The target was a STAS/SEC14 domain-containing protein from Flavobacteriaceae.

Target sequence: MPLKLKHTLNRDYLKVEILGERTAGMEVAESKAIWKEISELVNRKQKTRVLALMKVQGRLPINSAFQIAESAKNLGWSQNYKLAVVAGSEAVLMNIRLSEMIMTNLGYEMKLFGSARMARKWLLSD

Starting antibody Fv, numbered sequentially along each chain: VH: QVQLVQSGAEVKKPGSSVKVSCKASGGSFDDYRISWVRQAPGQGLEWMGGIRFDFEFQNYAQKFQGRVTITADESSAYMELSSLRSEDTAVYYCATDDGDDSGFVMTYWGQGTLVTVSS VL: DIQMTQSPSTLSASVGDRVTITCRASQNIFFFLAWYQQKPGKAPNLLIYKADVLQTGVPSRFSGSGSGTEFTLTISSLQPDDLATYYCQQILFLYTFGQGTKVEVK

Computed backbone of the complex, before any changes:
């Protein structure tokens, strides 16, 4: 069952929910497709602040965080975007921790949170 | 700042179950992840599992899979360990992160609950 | 599973000594490591996270270093209040503690 994207447009930010169960052998390709779709939404909706809720099941290989993060520019992700990610499953937490590390080193503004409330607070701060 | 207050010490027989509670004060659990860690006498720390309230996901260490159940409501988290053995005699801690930029470490700890399993 | 091995298991030192505790991971955990202090009869306290960042309120005599598979906790000048057991913890995939290092006074 592939990953699915839902979105809600807020005045101050774009909220996205990433749901579903990963397909074995397709984990990186599915993730890249979702983040490409999110990048296109960000551009189309003219919102540079994104709140992402990761409601994904299924194991992601350890090196996948590097592959996805290294693709950020090619997926259309701008260093002008601000991304708050809320992880709902320990199965993906490792990759999001690694993605935060890699994205920050590449000059992107991304931060991982345990709660949507704390994520929104940071996202809306200057 | 959150304070975690745990239920009192228990003495149990082998084969029975124990349920330890952990109550948050100074906030609610819907913003936090709760982990359970035990420590047998003279031994080190051992992570058992955890729960996130806002997403209702649980994870368990493989060693405890099938024997541990972690649940929560708005103000409290619970850890139930079944089929108790003498090796389960330990102090059981609940712990949480601060929901901030600490990297999801265990910042706040309960006082611990001694569970003694008499053979 | 990521296994964490501390050395030494027990360490005797005098007040004022420089104390070094080592933690080794069974695989690369980058900087996803924390250090905890536990005094007898008490819950653990967080000392260091992200390998080298001191938690608020931790004395500056404590420092952390390392990345990848090898990490070090250093107490630059041991104080009586530092007599405790110290644990490392990997936080890359779930959680695994080291077995602990007990620090005692000579």
């Amino acid at each position: 069952m592939p990953l699915k994207l839902k979105h809600t447009l807020n005045r101050d930010y774009l909220k996205v929910e990433i749901l579903g169960e990963r397909t074995a052998g397709m984990e990186v390709a599915e993730s890249k497709a979702i983040w490409k779709e999110i990048s296109e939404l960000v551009n189309r909706k003219q919102k540079t602040r994104v709140l992402a809720l990761m409601k994904v099941q299924g194991r992601l290989p350890i090196n996948s965080a590097f592959q996805i993060a290294e693709s950020a520019k090619n997926l259309g992700w701008s260093q002008n975007y601000k991304l708050a990610v809320v992880a709902g499953s320990e199965a993906v937490l490792m990759n999001i921790r690694l993605s935060e590390m890699i994205m920050t080193n590449l000059g992107y503004e991304m931060k991982l949170f345990g709660s949507a409330r704390m994520a929104r607070k940071w996202l809306l701060s200057d | 700042q959150v304070q975690l207050v745990q239920s009192g010490a228990e003495v149990k027989k082998p084969g029975s179950s124990v349920k330890v509670s952990c109550k948050a004060s100074g906030g609610s659990f819907d913003d936090y992840r709760i982990s359970w860690v035990r420590q047998a006498p003279g031994q080190g720390l051992e992570w058992m599992g955890g729960i996130r309230f806002d997403f209702e996901f649980q994870n368990y260490a493989q060693k405890f899979q099938g024997r541990v159940t972690i649940t929560a409501d708005e103000s409290s988290a619970y850890m139930e360990l079944s089929s108790l053995r003498s090796e389960d005699t330990a102090v059981y801690y609940c712990a949480t992160d601060d929901g901030d930029d600490s990297g999801f470490v265990m910042t706040y700890w309960g006082q611990g609950t001694l569970v003694t399993v008499s053979s | 599973d990521i296994q964490m091995t501390q050395s030494p298991s027990t360490l005797s030192a005098s007040v004022g000594d420089r104390v070094t505790i080592t933690c080794r991971a069974s695989q690369n955990i980058f900087f996803f490591l924390a250090w905890y202090q536990q005094k007898p009869g008490k819950a653990p306290n967080l000392l260091i996270y992200k390998a080298d960042v001191l938690q608020t309120g931790v004395p500056s005599r404590f420092s952390g270093s390392g990345s990848g598979t090898e990490f070090t906790l250093t107490i630059s000048s041991l104080q009586p209040d530092d007599l405790a057991t110290y644990y490392c913890q990997q936080i890359l995939f779930l959680y695994t503690f080291g077995q602990g290092t007990k620090v005692e006074v000579k």

All the structures here were modelled, and every judgment about binding came from a prediction of the interface rather than an experiment.

The first variant changed D to E at position H:31 and R to N at position H:52 (H: marks the heavy chain, L: the light, and target residues have no prefix). H:D31, in CDR-H1, had touched S115 and formed a salt bridge with R117, while H:R52, in CDR-H2, had hydrogen-bonded to the backbone of A87 and G114. Predicted affinity was lower than for the starting design, which remained the baseline. No reliable pose emerged, but asparagine may have been too short to bridge those two backbone sites.

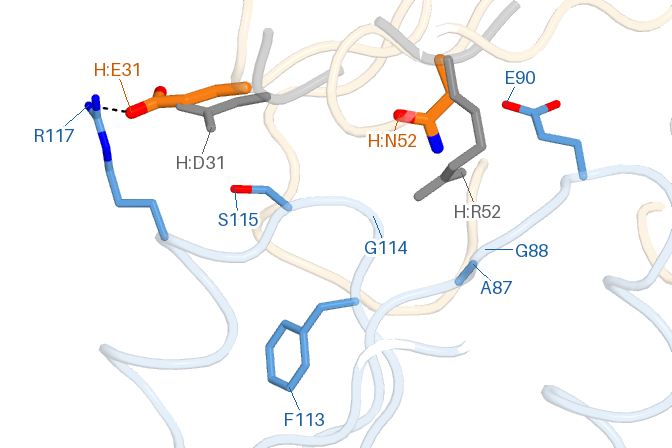
R to N at H:52 and D to E at H:31 near target A87, G114 and R117, with old side chains gray, new ones orange and target residues blue. Dashes in these pictures mark polar contacts in a single prediction; the text goes by what most predictions agree on, which may be fewer bonds.

Next came N to I at position H:59 and F to I at position L:30. The asparagine had rested against E90, and the CDR-L1 phenylalanine against the helix residues L98 and M101. This was a much poorer predicted binder, and it could not be placed with confidence. Isoleucine offers a carboxylate no polar partner and covers less greasy surface than a ring, so either change could have been costly.

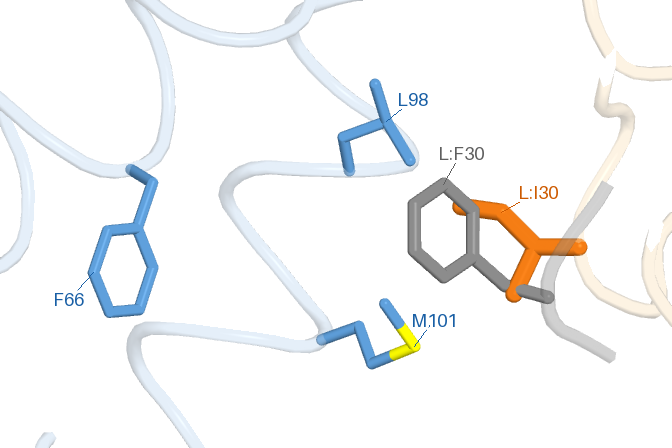
F to I at L:30, with target F66, L98 and M101.

Another variant combined R to S at position H:52, the arginine that held the target backbone, with F to E at position L:31, whose ring lay on M101. Together they were predicted to diminish binding. The pose was uncertain, though serine lacks arginine's reach and glutamate seems an awkward neighbor for methionine.

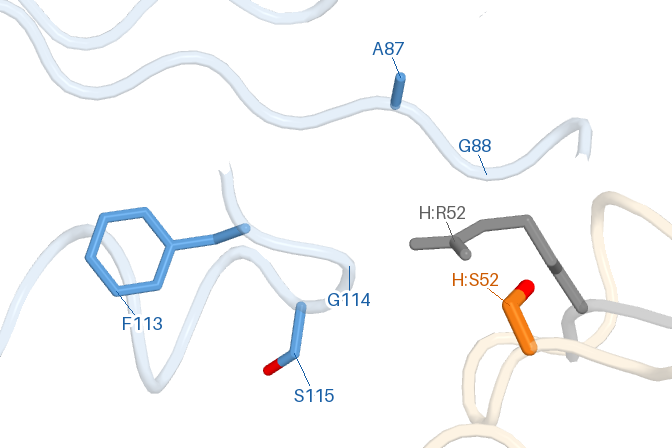
R to S at H:52, with target A87, G88 and G114.

F to N at position H:57 was tried with F to L at position L:93. The first ring had covered G88 and S89, and the second, in CDR-L3, had packed against R59 and M94. Predicted affinity fell. With no dependable model, I could only suspect the loss of nonpolar surface at one or both sites.

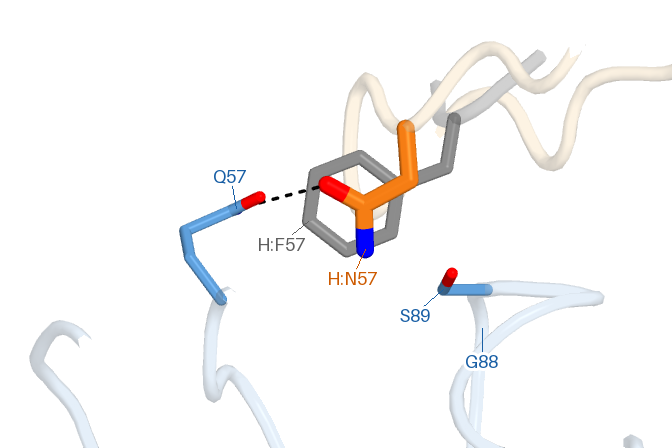
F to N at H:57, with target Q57, G88 and S89.

The next changes were F to Y at position H:55, which sat against K55 and V86 through G88, and D to E at position H:101, the CDR-H3 salt-bridge partner of K111. The result was a poorer predicted binder with no settled pose. Both changes kept the general chemistry while lengthening the side chain, hinting that at least one site had little room to spare.

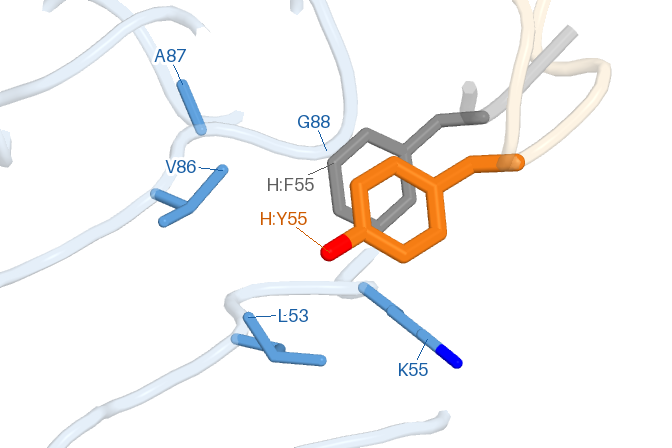
F to Y at H:55, with target K55, V86, A87 and G88.

F to S at position H:57 then replaced the ring over G88 and S89, while F to Y at position L:32 altered one that packed against R97 and L98. Predicted affinity was much lower. The model was too uncertain to separate the two, although serine would have left far less side chain to cover the target loop.

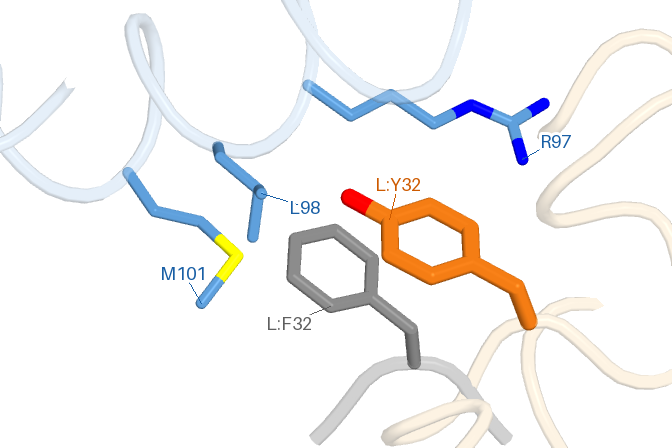
F to Y at L:32, with target R97, L98 and M101.

D to T at position H:31 and N to G at position H:59 changed the residues facing R117 and E90, respectively. The pair was predicted to diminish binding sharply. No trustworthy pose came back, but threonine cannot form the salt bridge and glycine has no side chain to offer E90.

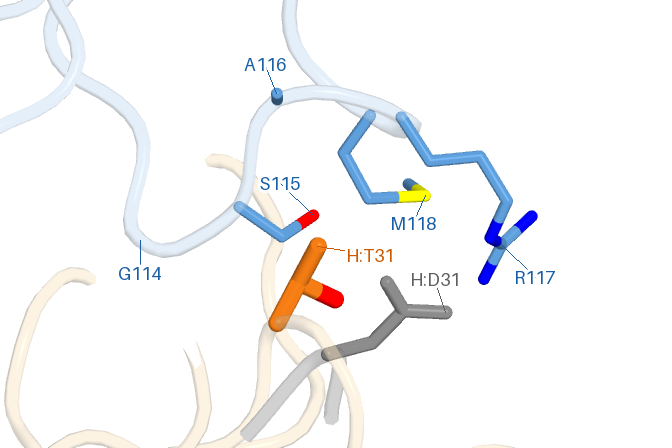
D to T at H:31, laid onto the baseline pose, with target S115, A116 and R117.

The following variant carried F to S at position H:55 and F to L at position L:31, where the rings had touched the patch around V86 and A87 and the side chain of M101, respectively. It was a far poorer predicted binder, again without a credible pose. Stripping the broadly packed H:55 ring down to serine seemed the likelier cause.

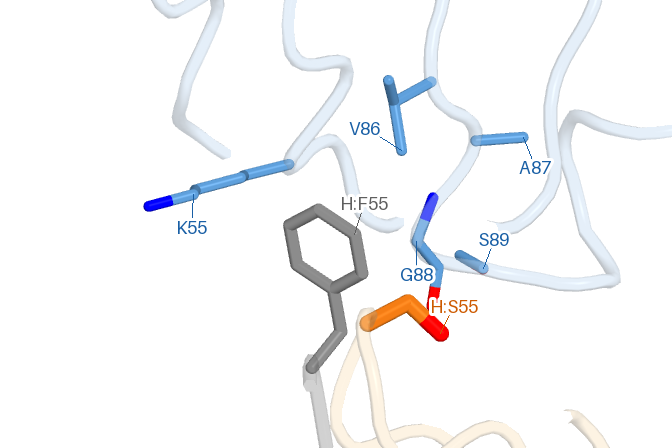
F to S at H:55, laid onto the baseline pose, with target K55, V86, A87 and G88.

R to T at position H:52 was paired with L to D at position L:92. The arginine had linked A87 and G114, and the leucine had nestled against M94 and L98. Predicted affinity dropped steeply. The placement was unresolved, but the variant plausibly lost backbone hydrogen bonds while pushing a charge into a hydrophobic patch.

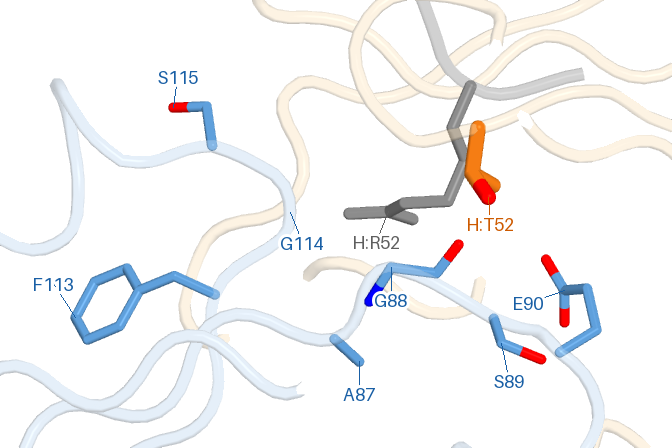
R to T at H:52, laid onto the baseline pose, with target A87, G88 and G114.

R to I at position H:52, the same backbone-binding arginine, came with Y to F at position L:95, which had only grazed R97. These changes were predicted to diminish binding and gave no convincing pose. Every replacement of H:R52 had now fared worse, suggesting a need for its long, hydrogen-donating side chain, though none was tested alone.

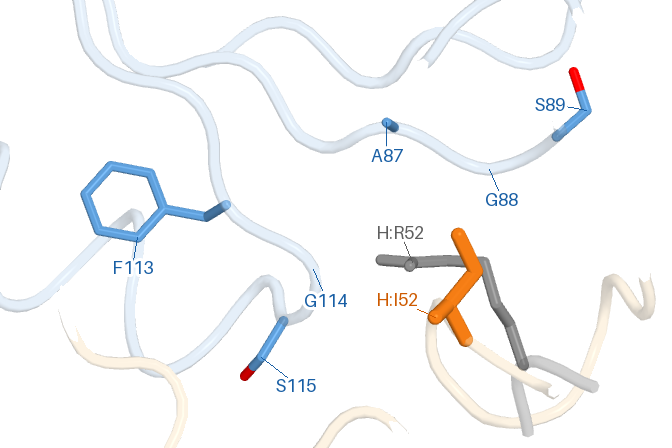
R to I at H:52, with target A87, G88 and G114.

S to G at position H:102, a CDR-H3 residue with no consistent target contact, was then combined with F to Y at position L:32, the ring on R97 and L98. Predicted affinity was much higher, and this variant became the baseline. L:Y32 packed against R97 and M101, while the glycine still made no lasting contact. Elsewhere, H:D31 gained hydrogen bonds to the backbone of A116 and R117, and packing was lost between H:R52 and G114, H:N59 and E90, and H:F104 and R97.

Glycine may have let CDR-H3 relax and the interface reseat, but the credit could not be divided. The same tyrosine had appeared in a much poorer predicted binder alongside serine at H:57, so its company evidently mattered.

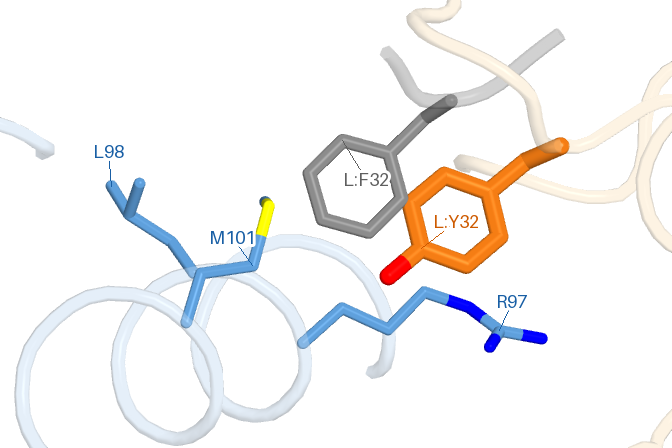
F to Y at L:32, with target R97, L98 and M101.

On this baseline, F to I at position H:57 was made together with L to F at position L:92. The phenylalanine had been touching K55, V56, Q57 and S89, and the leucine had packed on M94 and shared a backbone hydrogen bond with it. The variant was a better predicted binder, and both changes were carried forward into a new baseline. H:I57 lay against K55, G88 and S89. L:F92 kept the M94 contacts and also reached R97 and L98.

The larger ring probably covered the helix face more fully, though either change might have supplied the gain. Set beside the earlier asparagine and serine variants, the result suggested that H:57 needed nonpolar bulk but not necessarily a ring.

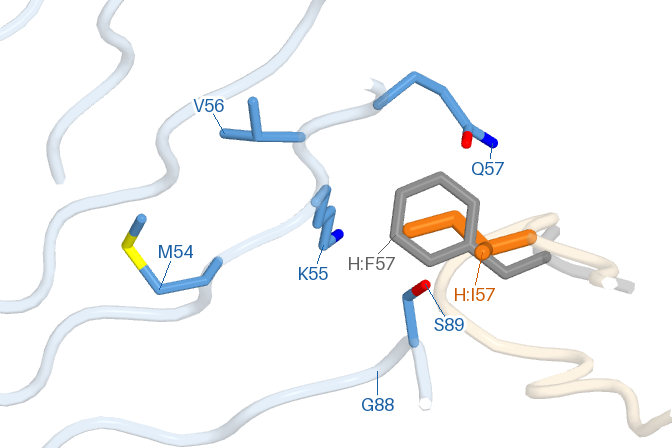
F to I at H:57, with target K55, G88 and S89.

F to Y at position H:55 returned, now with I to W at position L:91. The phenylalanine had packed along L53 to K55 and V86 to G88, and the isoleucine had hydrogen-bonded to R97 through its backbone. Predicted affinity was far lower. The tyrosine no longer touched L53 or V86. The tryptophan kept the hydrogen bond and added packing on R97, but nearby L:L94 lost its backbone bond to E90 and its contact with A91, and H:D101 came off F113. The hydroxyl may have suited the nonpolar strand residues poorly, and the indole may have displaced CDR-L3.

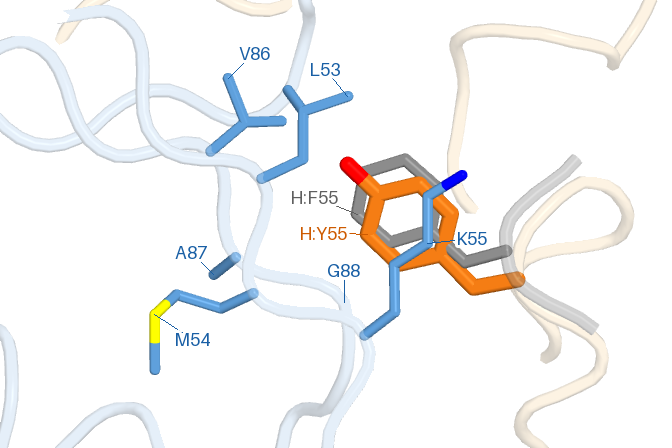
F to Y at H:55, with target L53, K55, V86 and A87.

Next were G to H at position H:99 and F to K at position L:31. The glycine had made backbone hydrogen bonds with G114 and S115, whereas the phenylalanine had no regular contact in this baseline. The combination was predicted to diminish binding. Neither new residue held on to the target, and H:D31 lost its hydrogen bonds to S115 and A116. H:N59 picked up contacts with G88 and S89, but H:R33 ended up near the like-charged R97. A side chain at H:99 probably prevented the close approach of the two backbones.

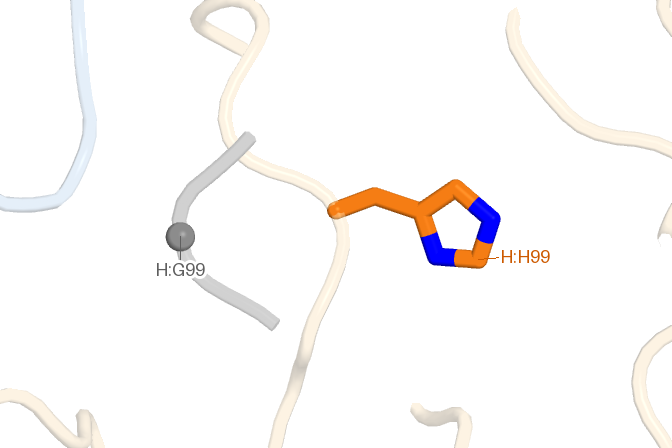
G to H at H:99, with the baseline binder laid onto the variant's pose and no target residue near enough to draw.

D to E at position H:54 accompanied F to S at position L:93. The aspartate had just brushed K55, while the ring had packed against R59, A91 and M94. This was a much poorer predicted binder. The glutamate remained marginal, skimming L53 and K55, and the serine retained only M94. The backbone bonds from H:G99 to S115 and L:L94 to E90 disappeared, as did the packing of framework H:W47 on E90. Losing the ring may have loosened the fit well beyond its own site.

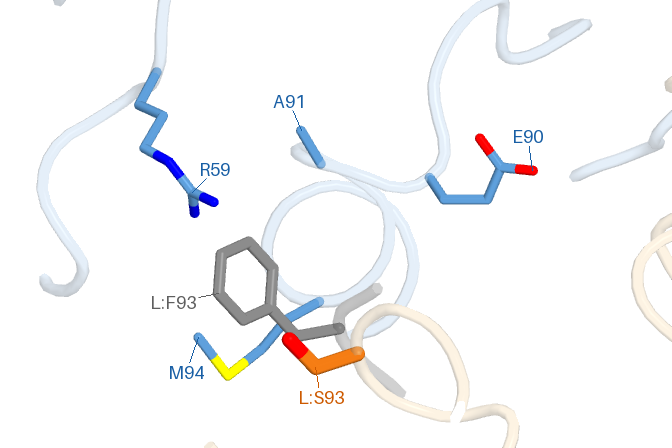
F to S at L:93, with target R59, A91 and M94.

G to H at position H:99, the backbone partner of G114 and S115, was also tried with L to F at position L:94, which had packed on E90 and A91 and made a backbone bond to E90. Predicted affinity fell a long way. The histidine again had no stable contact, and the phenylalanine kept only the packing on E90. H:N59 regained E90, but H:D101 lost its packing on K111 and F113, and H:F104 left A87. CDR-H3 appeared to have been pushed off its site, and the ring may have been too bulky for L:94.

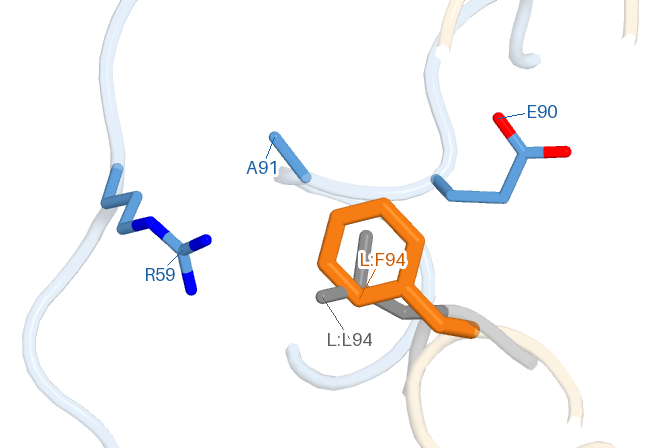
L to F at L:94, with target R59, E90 and A91.

G to H at position H:99 was then joined to F to S at position L:93, altering both the backbone partner of G114 and S115 and the ring on R59, A91 and M94. The changes were predicted to diminish binding greatly. No reliable pose was found, so the cause could not be seen, but both had already featured in poorer predicted binders.

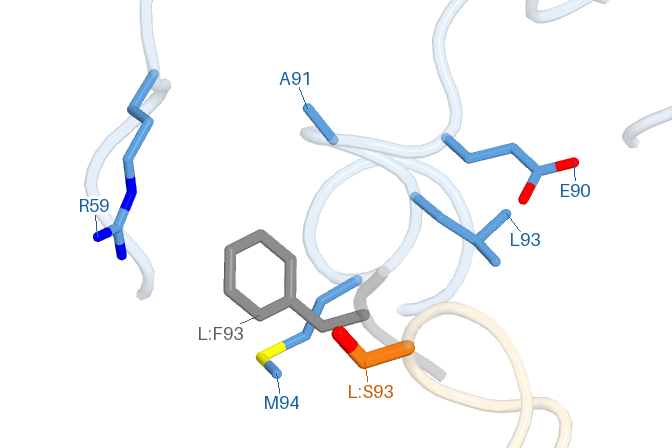
F to S at L:93, with target R59, A91 and M94.

The best design overall therefore carried F to I at position H:57, S to G at position H:102, F to Y at position L:32 and L to F at position L:92. Its predicted affinity was much higher than at the start, and its interface was modelled with moderate confidence.

Final sequence: VH: QVQLVQSGAEVKKPGSSVKVSCKASGGSFDDYRISWVRQAPGQGLEWMGGIRFDFEIQNYAQKFQGRVTITADESSAYMELSSLRSEDTAVYYCATDDGDDGGFVMTYWGQGTLVTVSS VL: DIQMTQSPSTLSASVGDRVTITCRASQNIFFYLAWYQQKPGKAPNLLIYKADVLQTGVPSRFSGSGSGTEFTLTISSLQPDDLATYYCQQIFFLYTFGQGTKVEVK

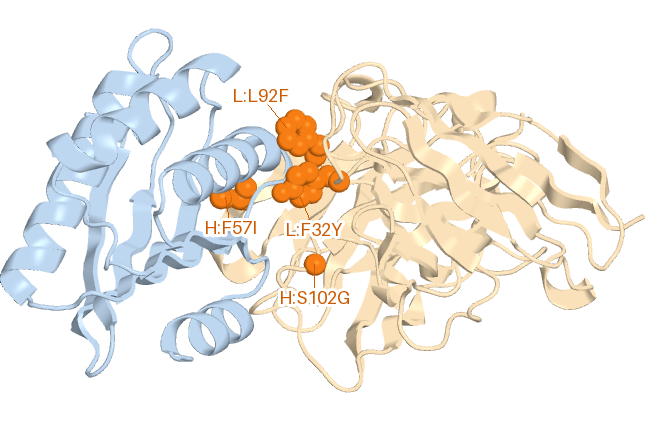
The final complex, with the target pale blue, the binder pale orange and the side chains that differ from the start as orange spheres.

The predictions favored a binder that laid rings along the target's helix and fitted closely against its exposed loop backbone. On the helix side, L:F30, L:Y32, L:F92 and L:F93 covered A91, M94, R97, L98 and M101, with backbone hydrogen bonds from L:I91, L:F92 and L:L94 probably holding the register. On the strands and loops, the preferred residues were phenylalanine at H:55, a nonpolar side chain such as isoleucine at H:57, arginine at H:52 to reach A87 and G114, and glycine at H:99 beside G114 and S115. The best design also had glycine at H:102, aspartate at H:31 bonding to S115 through R117, and asparagine at H:59 bonding to S89. H:F104 on L93, L112 and F113, and the salt bridge from H:R33 to E90, were present at both start and finish but never varied, while H:D101 stayed paired with K111.

The predictions argued against shortening H:R52, putting small polar or charged residues at the packing positions, adding a hydroxyl at H:55, or adding bulk at H:99, L:91 or L:94. Since every change came with a partner, these preferences were inferences, best supported where a position had been varied repeatedly.